Binder replacements against a metal-binding protein

The target was a metal-binding protein, shown here possibly as a single domain: MKANSRFLRLAAFAAFIALPPVYAAVPTTIDVHRDANCGCCKKWIAHLEQNGFKVIDHVETDMSAVKQSLGVAPRLASCHTAVIDGKFVEGHVPAEQVRELANRDDLIGVAVPGMPAGSPGMEVDGVSHAYQVIGLNKSGRDEVVAEYPGH

Starting minibinder: SEEEEFRRLYEEYREKMEELAREGRYSELFSLYSEAFDELSEIADKYPGIEKEFLDLWQDFNKIIEENQ

Folding the sequences together gives this model.
Amino acid sequence: MKANSRFLRLAAFAAFIALPPVYAAVPTTIDVHRDANCGCCKKWIAHLEQNGFKVIDHVETDMSAVKQSLGVAPRLASCHTAVIDGKFVEGHVPAEQVRELANRDDLIGVAVPGMPAGSPGMEVDGVSHAYQVIGLNKSGRDEVVAEYPGH
Amino acid sequence: SEEEEFRRLYEEYREKMEELAREGRYSELFSLYSEAFDELSEIADKYPGIEKEFLDLWQDFNKIIEENQ
């Protein structure tokens, strides 16, 4: 068989079928607990969804009970409380720190205390306050996990 | 009592915040919110008998911010 070198050259261009990786990233699921009429909570949920989280939204009638059951100290409290991998996420925590929490088994949870203007879901015209993301460790001590400057 | 003083401070802050919200003074509202949070949460952390009351009242307090988004 002598005449087929031209077919071999053409076939060399045909088949880098780059098989896509079989594993699609599994979306990380987070349960969010909030009051019925919390507009900033809904905006925070949208922030998480835009950053690859699957949100299960729970409307609660007694948010203080939710916070107490999860060990959210008063100094860390905000309007909504979320749970991911058994760890709390209190308030308007940026999606980056929610994702990083998966690797922090030394933490009970993370929080953005209060509702600082400019945090995710708290966008207010012309206002951006500095805030910190606080981690609560298993010994009950605070750790600054991230800082966000105001402007 | 500590509970009575806490509630008095809460009502003073709440009244001021509601006034700022009605007047559309949101930069001052958020600043006052941060001041109130720092003071009231510190009292609640120091006095365990106040924790539940803080969390209940603070959820109501947060509605002032939520309604002015």

All structures and binding effects described here were predicted by computation, and none was measured.

1. The first mutant combined A44L in binder helix 2 with K63H in helix 3. A44 had rested against target P74, while K63 only grazed target D35. The pair underperformed the starting design in silico. The mutant could not be placed on the target with confidence, so its contacts offered no explanation. Leucine may have crowded P74, but neither replacement was tested alone.

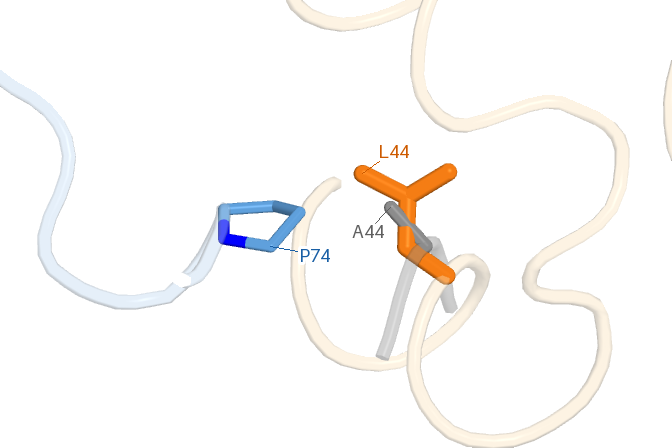
A44L beside target P74, with the old side chain in gray, the new one in orange and target residues in blue. Each close-up shows one of several predicted models, with close polar atoms joined by dashes; only those that persist from model to model count as bonds in the text.

2. E3K in helix 1 came with L55Y in helix 3. E3 had no lasting contact with the target, and L55 lay against target S64, K67 and Q68. Predicted affinity was higher, and this mutant became the running best. Y55 kept the leucine's partners, reached target P74 and A77, and hydrogen bonded to the backbone of target V72. K3 stayed out of the interface, so the tyrosine's broad ring and hydroxyl were the likelier cause, although the replacements were not separated.

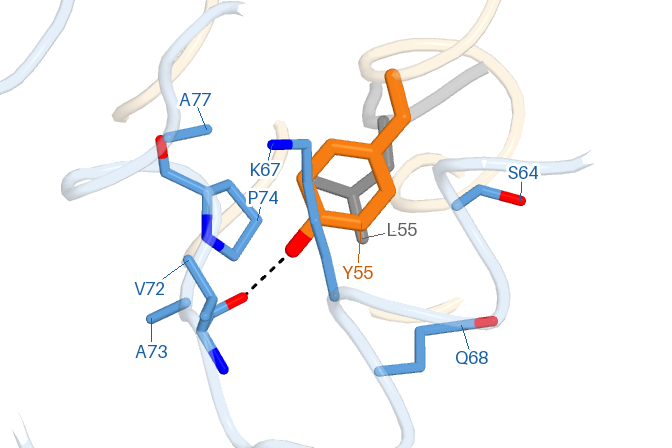
L55Y with target S64, K67, Q68, V72, P74 and A77.

3. E51L and E66I exchanged two helix 3 glutamates for hydrophobic residues. E51 had touched target P74, while E66 met target C38 and C40 and hydrogen bonded to the backbone of G39. The mutant scored below the running best. L51 still touched P74, but I66 retained only C38, and binder K52 lost its salt bridge to target D62. Lost polar contacts may have contributed, though the cost could not be assigned to either replacement.

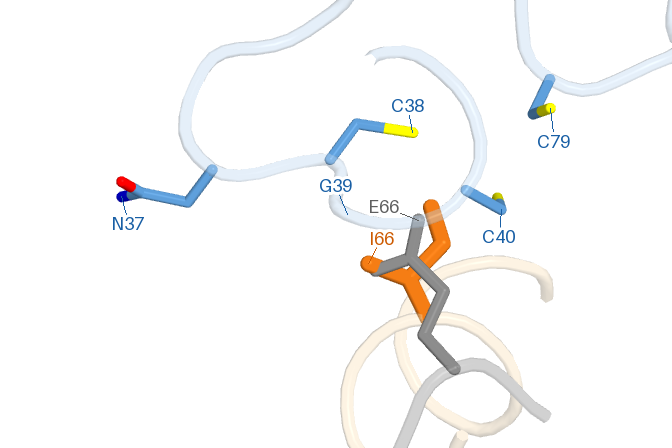
E66I with target C38, G39, C40 and C79.

4. W58Q replaced a helix 3 tryptophan that had found no stable partner on the target. It was predicted to improve binding greatly and was carried forward. Q58 settled against target A77 and S78 and hydrogen bonded to the A77 backbone, while binder E51 gained a hydrogen bond to target Q68. The flexible, neutral glutamine probably fitted a stretch of loop that the bulky tryptophan could not engage.

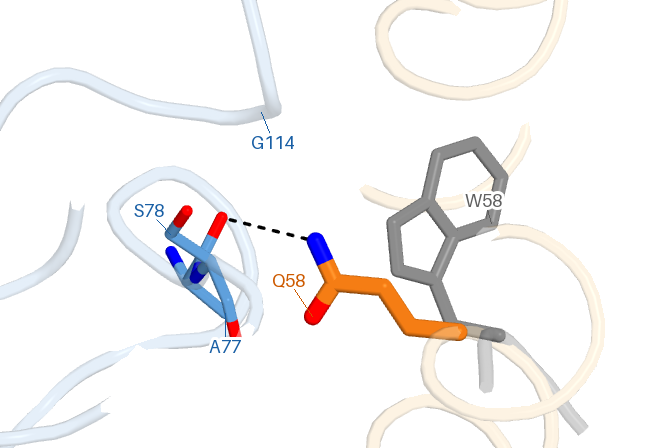
W58Q with target A77, S78 and G114.

5. Y33W enlarged a helix 2 aromatic residue that had leaned on target G114 and M115. The mutant outperformed the running best in silico and took its place. W33 itself touched only M115, but binder Y26 now reached target V124, and binder S27 met target V127 and hydrogen bonded to H129. The salt bridge between binder D45 and target R75 disappeared. The larger ring may have reseated helix 2, bringing its first turn closer to the target.

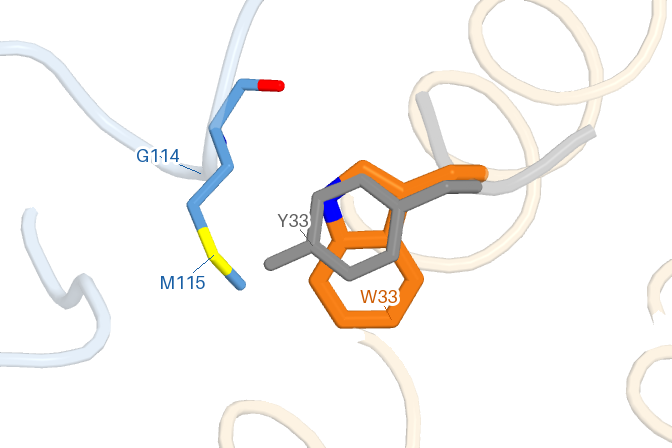
Y33W with target G114 and M115.

6. E66L changed the helix 3 glutamate whose remaining link to the target was its hydrogen bond to the G39 backbone. Predicted affinity was about the same, and the running best was retained. L66 made no persistent contact, which suggested that this hydrogen bond was dispensable or that small shifts elsewhere made up for it.

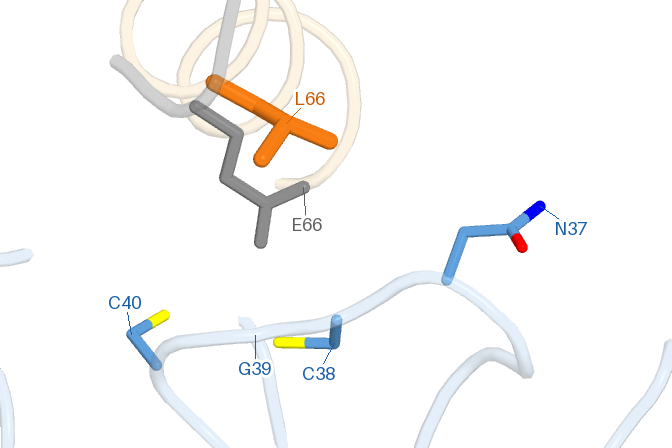
E66L with target N37, C38, G39 and C40.

7. F37L substituted an aliphatic side chain for the helix 2 ring that sat among target R75, A77, P113 and G114. This was expected to hurt binding severely. L37 merely brushed G114, and the contacts of binder Y26 with target V124 and binder F30 with target P116 were lost. Leucine apparently lacked the reach and flat surface to span the two target segments that phenylalanine had bridged.

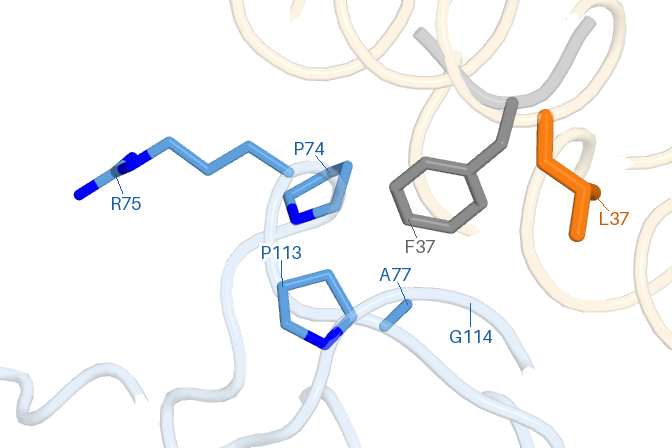
F37L with target R75, A77, P113 and G114.

8. E66P put proline near the end of helix 3, in place of the glutamate bonded to target G39. The mutant scored far below the running best. P66 did not engage the target, and the distant binder residues Y26 and S27 lost their contacts too. Since leucine had given up the same hydrogen bond without apparent cost, the likely problem was proline's distortion of the helical backbone.

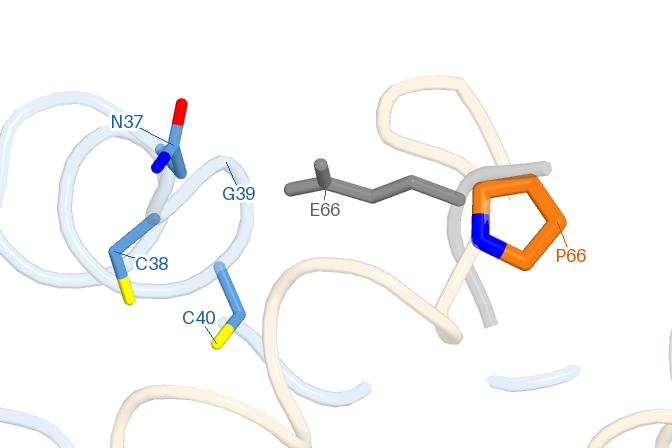
E66P with target N37, C38, G39 and C40.

9. F54Y added a hydroxyl to the helix 3 ring that lay against target P74. Predicted affinity was much lower. Y54 kept that contact and even hydrogen bonded to the P74 backbone, but binder S41 lost touch with P74, binder Q58 with target C79, and binder S27 with target V127. Accommodating the hydroxyl may have disturbed a close fit, at a cost the new bond could not repay.

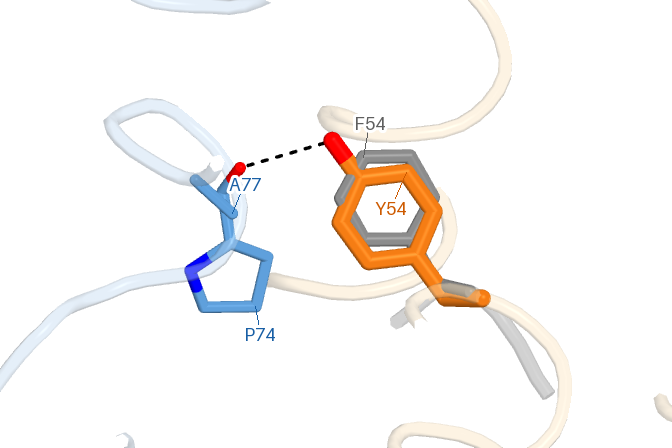
F54Y with target P74 and A77.

10. S31R lengthened a helix 2 residue that had only skimmed target H129. The mutant scored level with the running best and was not kept. R31 made fuller contact with H129, and nothing else shifted. A flexible side chain at the rim of the interface probably gained too little from that contact to matter.

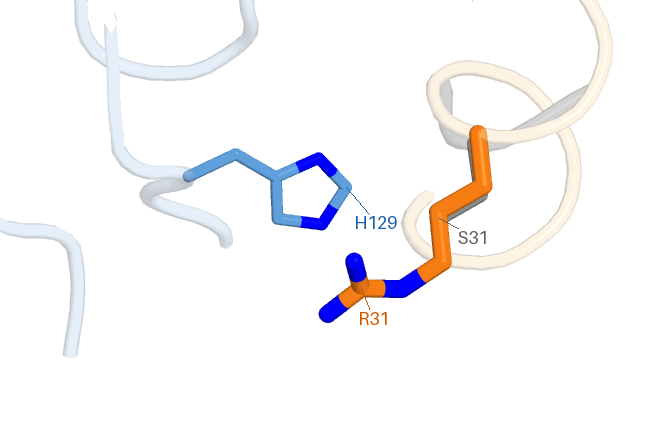
S31R beside target H129.

11. F30Y gave a hydroxyl to the helix 2 phenylalanine nestled among target P116, A117, M122 and V124. The replacement was predicted to impair binding substantially. Y30 lost P116, and binder Y26 and S27 came away from target V124, V127 and H129. The hydroxyl found no hydrogen-bond partner on the target and probably suited this nonpolar patch poorly.

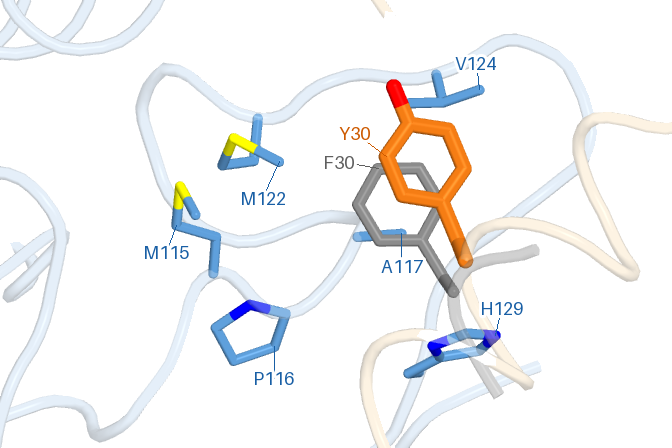
F30Y with target P116, A117, M122 and V124.

12. W33F shrank the helix 2 ring that rested on target M115. It underperformed the running best in silico. F33 touched both G114 and M115, as tyrosine had, but binder F30 lost target P116, and binder Q58 and Q59 lost their links to target C79. With tryptophan ahead of both smaller rings, its bulk seemed to matter more than touching G114, perhaps by positioning neighboring residues.

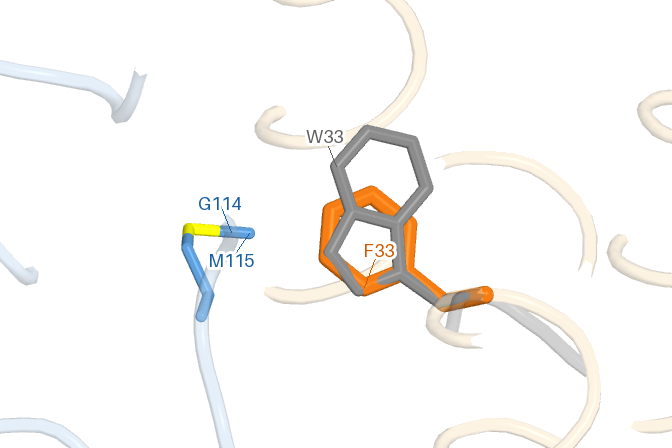
W33F with target G114 and M115.

13. Q58R introduced a positive charge in helix 3, where the glutamine by now lay against target S78, C79 and M115. The mutant scored well below the running best, by a large margin. R58 formed a salt bridge with target D35 and a hydrogen bond to the S78 backbone, but it gave up the glutamine's packing and approached the positively charged target K67. Repulsion and the vacated surface plausibly outweighed the new bonds.

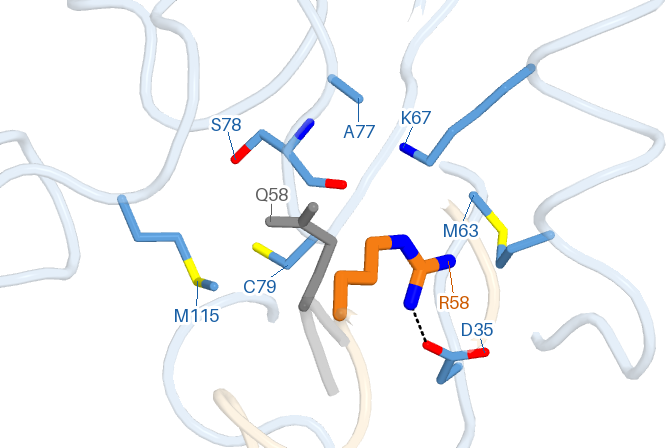
Q58R with target D35, K67, S78, C79 and M115.

14. E51F and Q58F placed two phenylalanines on helix 3. E51 had touched target P74 and hydrogen bonded to Q68, and Q58 had met target S78, C79 and M115. Predicted affinity was essentially unchanged, so neither was adopted. F51 spread over target S64, K67, Q68 and P74, while F58 added A77 and G114 to the glutamine's partners. The broader packing may have been offset by lost hydrogen bonds, including that of binder Q59 to the target C79 backbone, or one replacement may have masked the other.

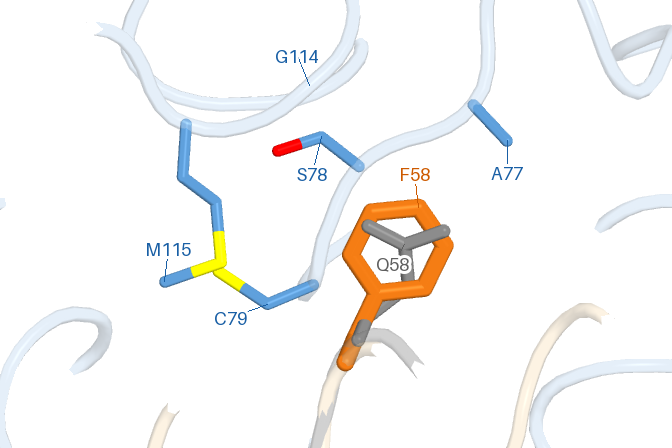
Q58F with target A77, S78, C79, G114 and M115.

15. S27K in helix 2 was paired with K52H in helix 3. S27 had touched target V127 and hydrogen bonded to H129, while K52 lay against target S64. Together they were expected to hurt binding. H52 kept S64 and K27 kept V127, but the H129 bond was gone, as was the contact between binder Y26 and target V124. Lysine may have been too long for this spot, although K52H could also have contributed.

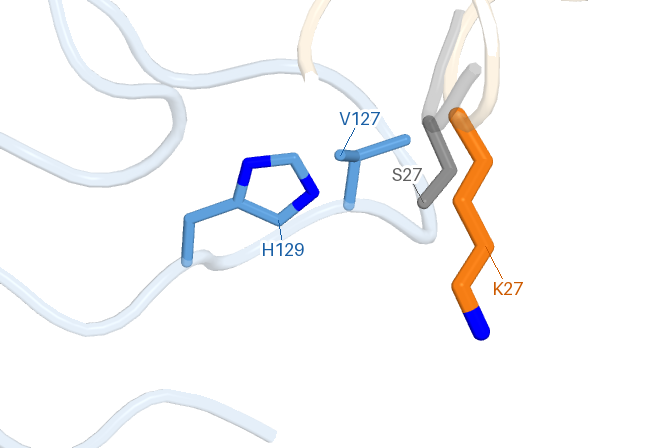
S27K with target V127 and H129.

16. Q69A trimmed the binder's last residue, which no longer contacted the target consistently. The mutant performed about as well as the running best in silico and did not replace it. A69 was equally uninvolved, as might be expected for a terminal residue outside the interface.

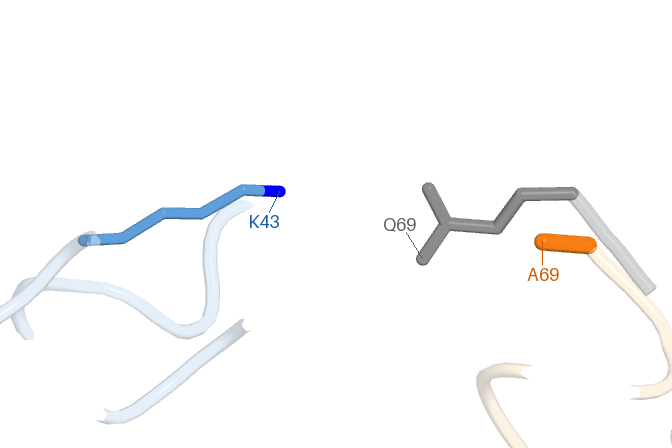
Q69A with target K43.

17. S27M placed a longer, nonpolar side chain where the helix 2 serine had met target V127 and bonded to H129. Predicted affinity was far lower. M27 made only glancing contact with either residue, and binder Q58 lost target C79. Together with the lysine mutant, this suggested that the position suited a short side chain able to hydrogen bond to H129.

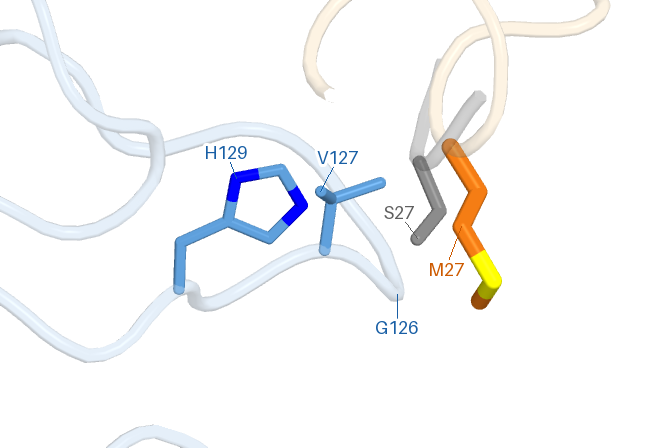
S27M with target G126, V127 and H129.

The best design overall came from mutant 5 and carried E3K, Y33W, L55Y and W58Q. It scored far above the starting design, and its interface was predicted with confidence.

Final sequence: SEKEEFRRLYEEYREKMEELAREGRYSELFSLWSEAFDELSEIADKYPGIEKEFYDLQQDFNKIIEENQ

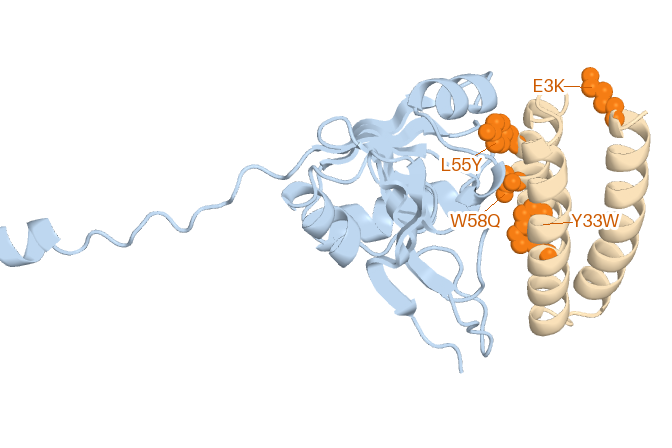
The final complex, with the target in pale blue, the binder in pale orange and the side chains that differ from the start as orange spheres.

The predictions favored a binder that met this target through helices 2 and 3. On helix 2, they preferred phenylalanine at 30 for the nonpolar patch of target P116, A117, M122 and V124, tryptophan at 33 against target M115, and phenylalanine at 37 between target R75, A77, P113 and G114. A small polar residue at 27, serine here, suited target H129.

On helix 3, they favored phenylalanine at 54 against target P74, which binder S41, A44, D45 and E51 also surrounded. Tyrosine at 55, introduced alongside E3K, covered the adjoining surface and bonded to the target V72 backbone. Position 58 did best with a neutral side chain that could lie along target S78, C79 and M115: glutamine was the clearest choice, and phenylalanine was tolerated in the company of E51F.

The predictions argued against hydroxyls on the rings at 30 and 54, smaller side chains at 33 and 37, long ones at 27, tryptophan or arginine at 58, and proline at 66. Arginine at 31, leucine at 66 and alanine at 69 made little difference. A new hydrogen bond or salt bridge was not enough to raise predicted affinity when the surrounding fit was lost.